User: The target is a copper-binding protein from Burkholderiales. Its sequence is: MPTAAAAAAATEPARNSLPWAEAEVRRVDAAAGKISLKHGDIKNLDMPPMTMVFQLRDKALLGNLKAGDRVRFTADKVNGSYTVVDIQPLP

The starting binder is an antibody Fv: VH: EVQLVESGGGLVQPGGSLRLSCAASGFDFDYDDYHWVRQAPGKGLEWVAGIWPDFDRTYYADSVKGRFTISADTSKNTAYLQMNSLRAEDTAVYYCAREGPDPGQKFAYWGQGTLVTVSS VL: DIQMTQSPSSLSASVGDRVTITCRASQFVDSIFLAWYQQKPGKAPKLLIYGASTLQSGVPSRFSGSGSGTDFTLTISSLQPEDFATYYCQQFHSLPLTFGQGTKVEIK

What is the site like?

Advisor: It is mostly strands and loops. The target's Met47, Pro48, Pro49, Met50, Met52 and Tyr82 offer hydrophobic surface, alongside charged residues such as Lys38, Asp41, Asp46 and Lys77. All structures and binding outcomes here are computed, and none is measured.

Antibody residues are marked HC (heavy chain) or LC (light chain), and unmarked residues are the target's. Numbering is sequential along each chain. Each trial modifies the best design so far, called the reference.

User: HC Asp54 forms a salt bridge with the target's Lys38. How does HC Asp54Gly affect complex formation?

Advisor: It is predicted to leave it about the same, so the reference stays. Glycine loses the bridge, but HC Asp33 pairs with Lys38 instead, which may compensate.

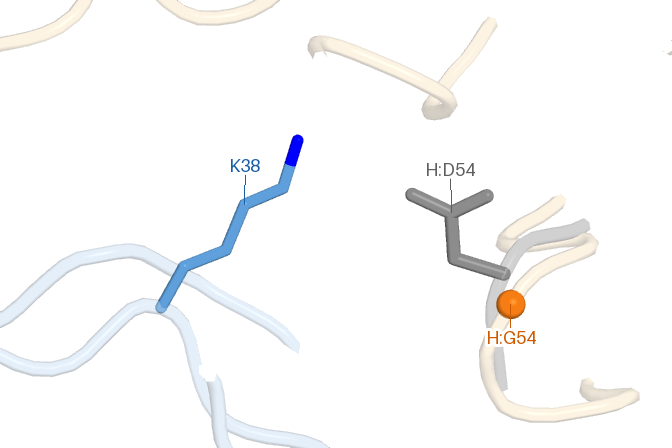
HC Asp54Gly beside Lys38, with the old side chain gray, the new residue orange and the target blue. Here and below, any dashes link polar atoms that lie close in one sampled model; only those that persist from model to model count as bonds in the text.

User: HC Phe55 rests against Glu22, Lys38, His39, Gly40 and Pro49. Is HC Phe55Lys an improvement?

Advisor: No, a predicted regression. Lysine keeps only the Glu22 contact, and HC Asp54 loses its bridge to Lys38. A flexible, charged chain probably cannot cover this surface as the ring does.

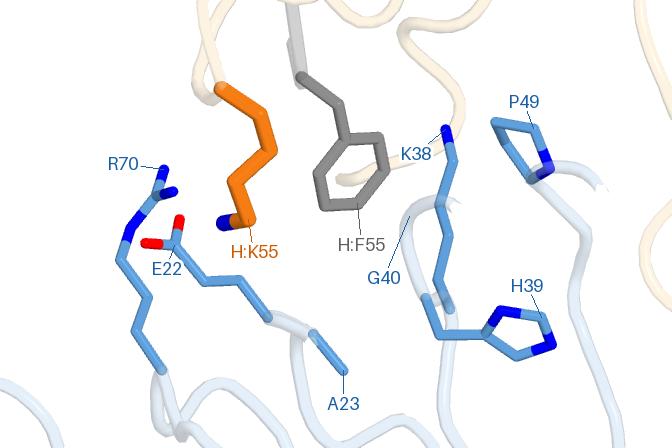
HC Phe55Lys with the target's Glu22, Lys38, His39, Gly40 and Pro49.

User: LC Asp30 forms a salt bridge with Lys77 and lies against Tyr82. Does LC Asp30Pro outperform the reference?

Advisor: It is predicted to underperform badly. No reliable bound arrangement emerges, so there are no contacts to interpret. Proline removes the charge and restricts the backbone, and either could matter.

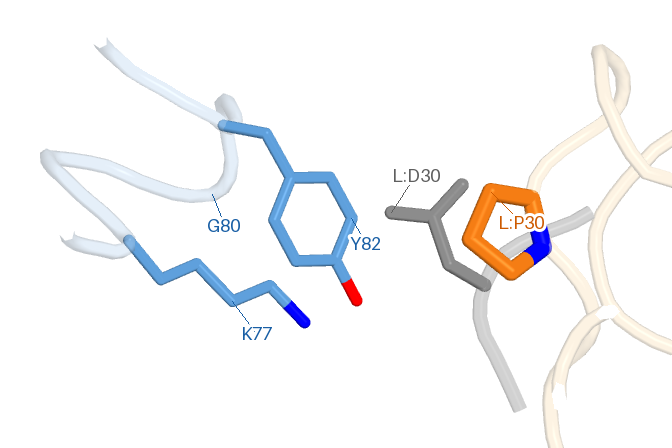
LC Asp30Pro with the target's Lys77, Gly80 and Tyr82.

User: HC Tyr31 touches and hydrogen-bonds to Arg26, while HC Pro103 sits on Thr51 and Met52. Would HC Tyr31Lys + HC Pro103Arg bind more strongly or more weakly?

Advisor: Neither; predicted binding is comparable, and the pair is not kept. The lysine only grazes Thr51, the arginine lies on Met52, and LC Phe92 leaves Met50. The contacts do not explain why these losses cost so little.

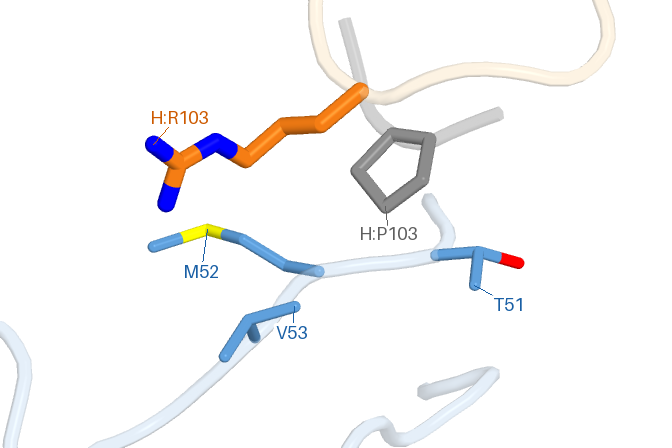
HC Pro103Arg with the target's Thr51, Met52 and Val53.

User: HC Phe29 has no steady target contact, and LC Leu95 touches Pro48. What does HC Phe29Tyr + LC Leu95Ile do to complex formation?

Advisor: Complex formation is predicted to be favoured, and this becomes the reference. The tyrosine makes no lasting contact, while isoleucine still meets Pro48. Its branching may fit better, or the tyrosine may influence its own loop; the two effects cannot be separated.

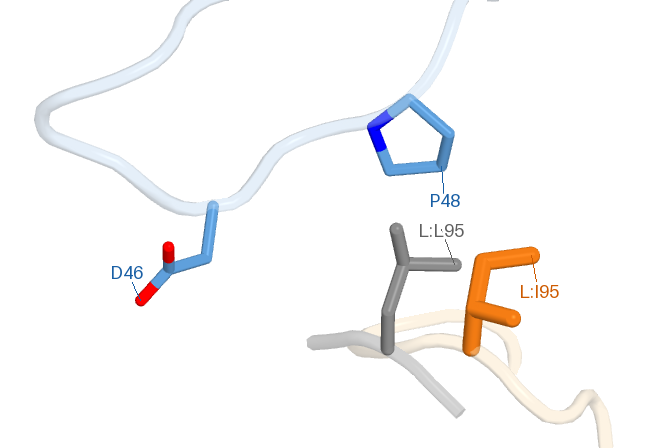
LC Leu95Ile with the target's Asp46 and Pro48.

User: HC Phe55 covers the patch around His39, and HC Lys106 skims Pro49 and Met50. Does HC Phe55Leu + HC Lys106Leu improve binding?

Advisor: No, a large regression is predicted, with no dependable placement on the target. Losing the aromatic ring is a plausible cause, though the HC Lys106 change may contribute.

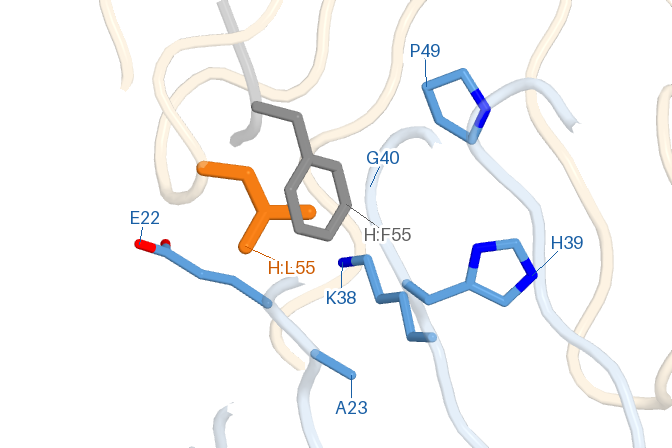
HC Phe55Leu with the target's Glu22, Lys38, His39, Gly40 and Pro49.

User: HC Pro103 now contacts Thr51, Met52 and Val53. LC Phe33 nestles among Met47, Met50, Met52 and Tyr82. Does HC Pro103Asn + LC Phe33Glu beat the reference?

Advisor: It is predicted to fall far short, and the binding geometry is uncertain. Placing a carboxylate among methionines is probably costly, but the asparagine could share the blame.

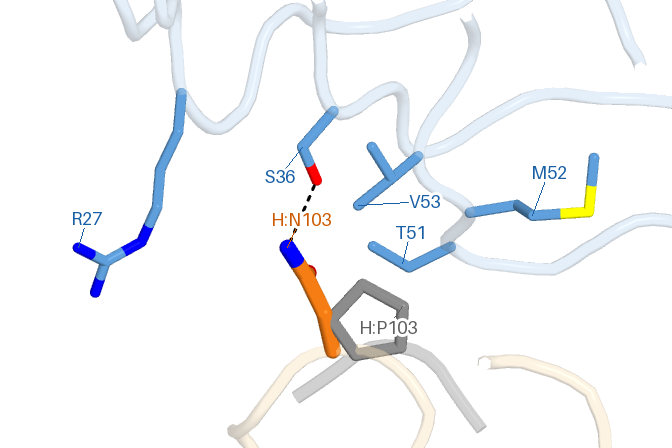
HC Pro103Asn with the target's Thr51, Met52 and Val53.

User: HC Arg57 forms a salt bridge with Asp41 and touches Pro49. HC Tyr59 hydrogen-bonds to Asp41 and touches Pro48. Would HC Arg57Ser + HC Tyr59Thr be stronger or weaker?

Advisor: Neither, by prediction, so the reference stands. Serine hydrogen-bonds to Asp41 and keeps the Pro49 contact, while threonine disengages. The serine's bond and a salt bridge gained between HC Asp30 and Arg26 may offset the losses.

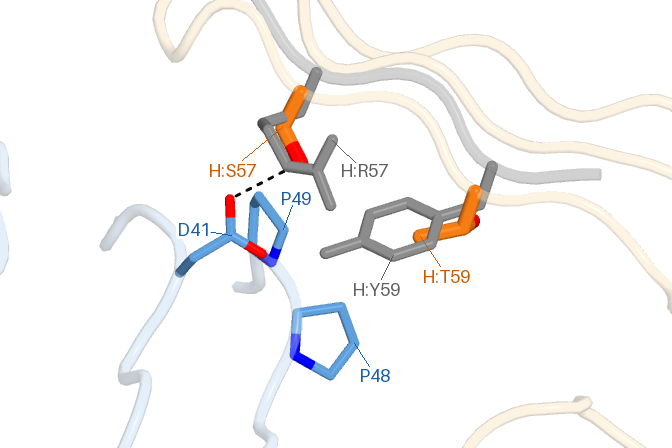
HC Arg57Ser + HC Tyr59Thr with the target's Asp41, Pro48 and Pro49.

User: LC His93 only brushes Asp46 and Tyr82. What is the effect of LC His93Arg?

Advisor: Complex formation is predicted to be favoured, and the change is carried forward. Arginine hydrogen-bonds to Tyr82 and the backbone of Leu45 and Asp46, and lies along Met47. Its reach and multiple hydrogen-bond donors apparently outweigh the losses: HC Tyr59's bond to Asp41, and LC Ile32's contacts with Met52 and Tyr82.

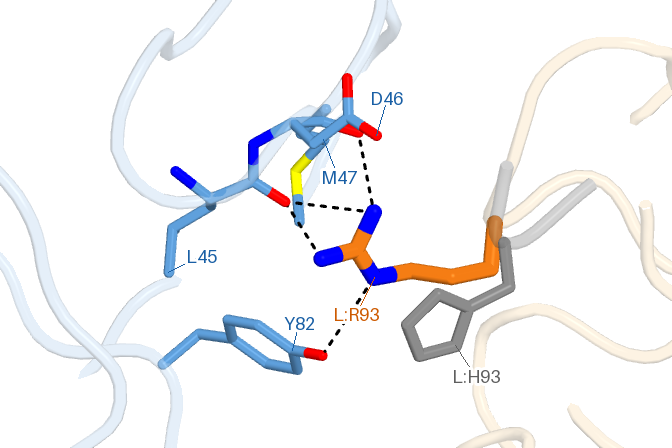
LC His93Arg with the target's Leu45, Asp46, Met47 and Tyr82.

User: LC Asp30 pairs with Lys77 and now also hydrogen-bonds to Tyr82. Is LC Asp30Phe an improvement?

Advisor: No, a large predicted regression. The ring settles against Lys77, Gly80 and Tyr82 but makes neither polar interaction. Hydrophobic bulk seems a poor substitute for a small acidic side chain here.

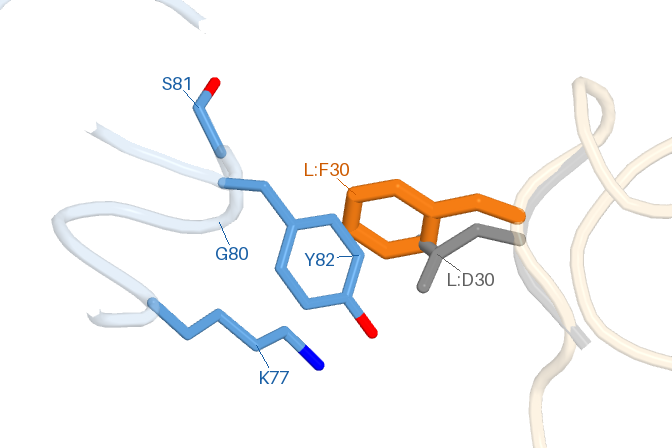
LC Asp30Phe with the target's Lys77, Gly80, Ser81 and Tyr82.

User: HC Tyr59 now leans on Pro49, and HC Glu99 hydrogen-bonds to Thr51. Does HC Tyr59His + HC Glu99Arg outperform the reference?

Advisor: It is predicted to underperform. Histidine hydrogen-bonds to Asp41 and arginine to Thr51, but HC Pro103 loses Met52 and Val53. The charge reversal may unsettle that antibody loop, though neither change is tested alone.

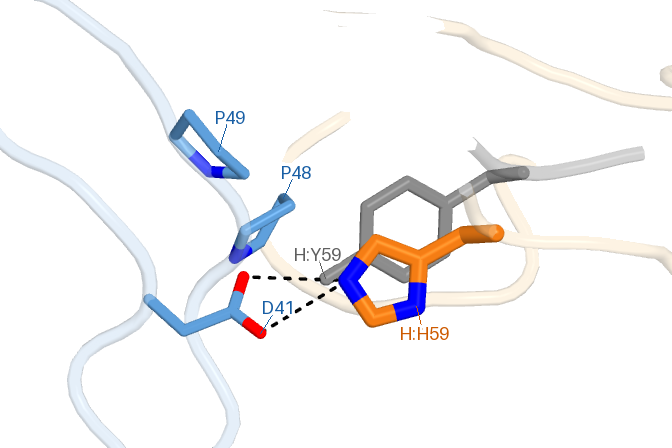
HC Tyr59His with the target's Asp41, Pro48 and Pro49.

User: With HC Glu99 bonded to Thr51, and LC Asp30 to Lys77 and Tyr82, would HC Glu99Thr + LC Asp30Thr be stronger or weaker?

Advisor: Much weaker, by prediction. Neither threonine keeps those bonds, HC Phe55 loses Glu22, and HC Pro103 loses Thr51. Replacing both acidic residues may loosen the wider fit.

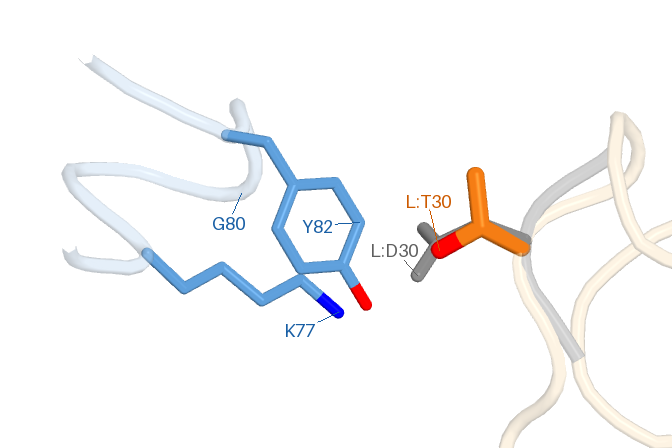
LC Asp30Thr with the target's Lys77, Gly80 and Tyr82.

User: HC Arg57 touches Pro49 and pairs with Asp41, close to the positive Lys43. LC Ser31 has no steady target contact. How does HC Arg57Thr + LC Ser31Gly affect complex formation?

Advisor: It is predicted to be favoured, and both changes join the reference. Threonine keeps the Pro49 contact, HC Tyr59 shifts from Pro49 to hydrogen-bond with Asp41, and LC Ile32 regains Tyr82. Less repulsion from Lys43 or a more flexible LC loop could be responsible. LC Asp30 loses its bonds to Lys77 and Tyr82, so those appear dispensable here.

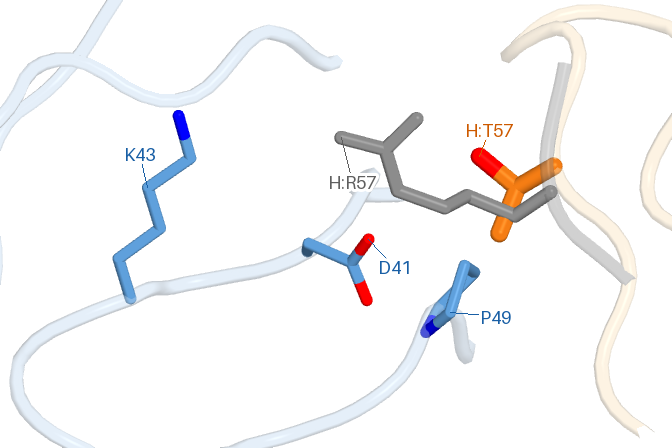
HC Arg57Thr with the target's Asp41, Lys43 and Pro49.

User: LC Asp30 now just grazes Lys77, Gly80 and Tyr82, while LC Ile95 meets Pro48. Is LC Asp30Gly + LC Ile95Leu an improvement?

Advisor: No, a predicted regression. Glycine has no lasting contact, and leucine still meets Pro48, so the contacts explain little. Adjacent glycines may leave the loop too mobile, or isoleucine may simply fit better.

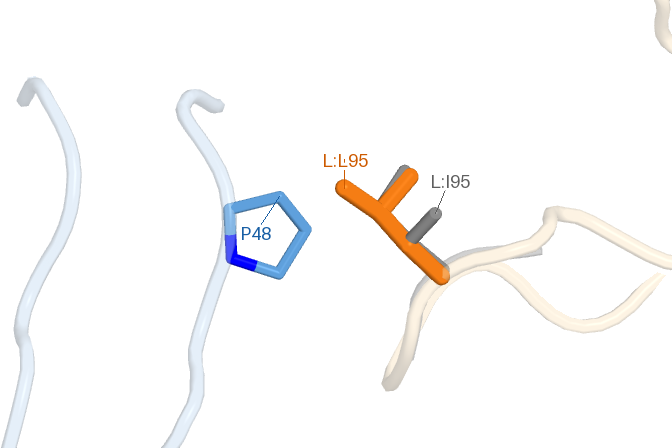
LC Ile95Leu with the target's Pro48.

User: HC Phe55 covers Glu22, Ala23, Lys38, His39 and Gly40. LC Arg93 engages Leu45, Asp46, Met47 and Tyr82. Does HC Phe55Arg + LC Arg93Val beat the reference?

Advisor: It is predicted to do far worse. The new arginine sits near the like-charged Arg70, valine makes only glancing contacts, and HC Asp54 loses its Lys38 bridge. Lost ring packing and lost hydrogen bonds probably both contribute.

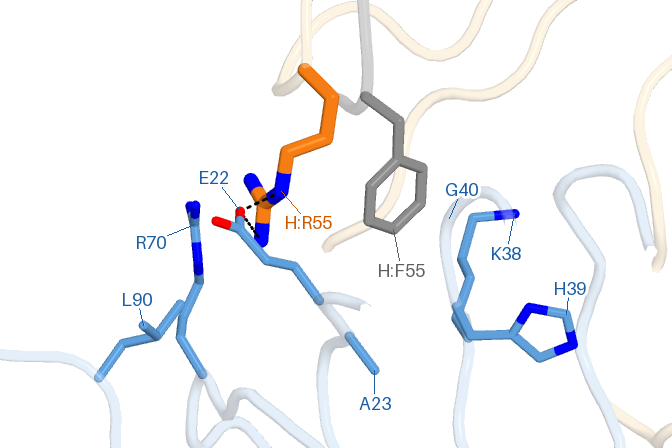
HC Phe55Arg with the target's Glu22, Lys38, His39, Gly40 and Arg70.

User: LC Ile32 touches Tyr82, and LC Arg93 bonds to Tyr82 and the target backbone. Would LC Ile32Leu + LC Arg93Asn be stronger or weaker?

Advisor: It is expected to be much weaker, so the reference stays. Leucine keeps the Tyr82 contact and LC Asp30 regains its Lys77 bridge, but asparagine merely brushes Asp46 and Pro48. Though polar, it is probably too short to replace arginine.

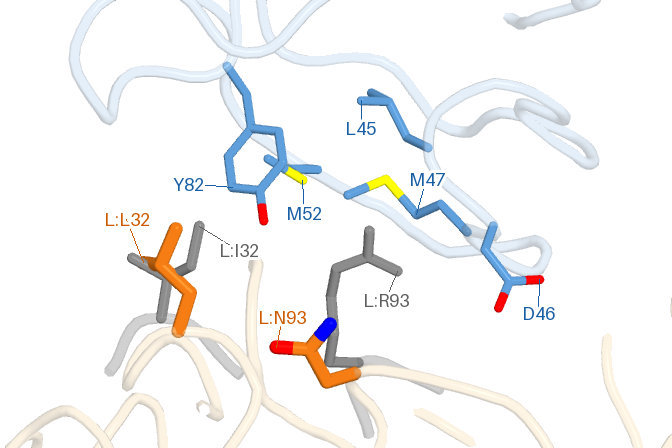
LC Ile32Leu + LC Arg93Asn with the target's Leu45, Asp46, Met47, Met52 and Tyr82.

User: Which design is best overall?

Advisor: The one carrying HC Phe29Tyr + HC Arg57Thr + LC Ser31Gly + LC His93Arg + LC Leu95Ile. It is predicted to be far better than the start, with a confidently modelled interface. Its sequence is: VH: EVQLVESGGGLVQPGGSLRLSCAASGFDYDYDDYHWVRQAPGKGLEWVAGIWPDFDTTYYADSVKGRFTISADTSKNTAYLQMNSLRAEDTAVYYCAREGPDPGQKFAYWGQGTLVTVSS VL: DIQMTQSPSSLSASVGDRVTITCRASQFVDGIFLAWYQQKPGKAPKLLIYGASTLQSGVPSRFSGSGSGTDFTLTISSLQPEDFATYYCQQFRSIPLTFGQGTKVEIK

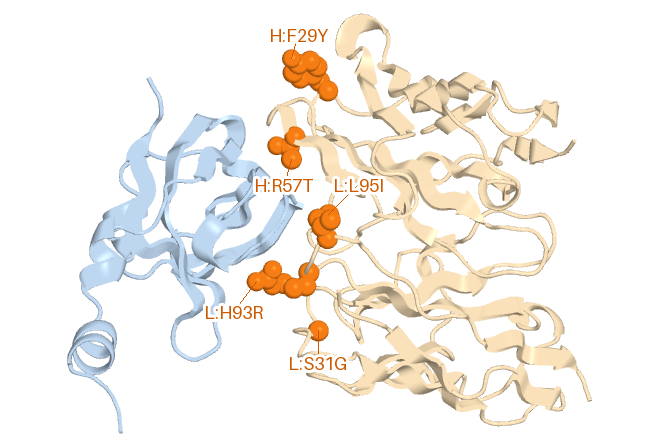
The whole final complex, with the target pale blue, the binder pale orange and side chains that differ from the start as orange spheres.

User: What does this target want from a binder?

Advisor: The predictions favour an aromatic ring at HC 55 against the His39 patch, and a long hydrogen-bond donor, arginine, at LC 93 reaching the target backbone and Tyr82. HC Trp52, HC Pro103, LC Phe33, LC Phe92 and LC Ile95 supply hydrophobic cover for the stretch rich in methionine and proline. HC Asp54 and HC Tyr59 provide polar partners for Lys38 and Asp41, although neighbours can apparently stand in. A small polar residue suffices at HC 57.

They also favour keeping aspartate at LC 30, even though its salt bridge alone cannot explain why. Avoid positive charge at HC 55 and, judging from paired changes, short side chains at LC 93 or a carboxylate among the target's methionines.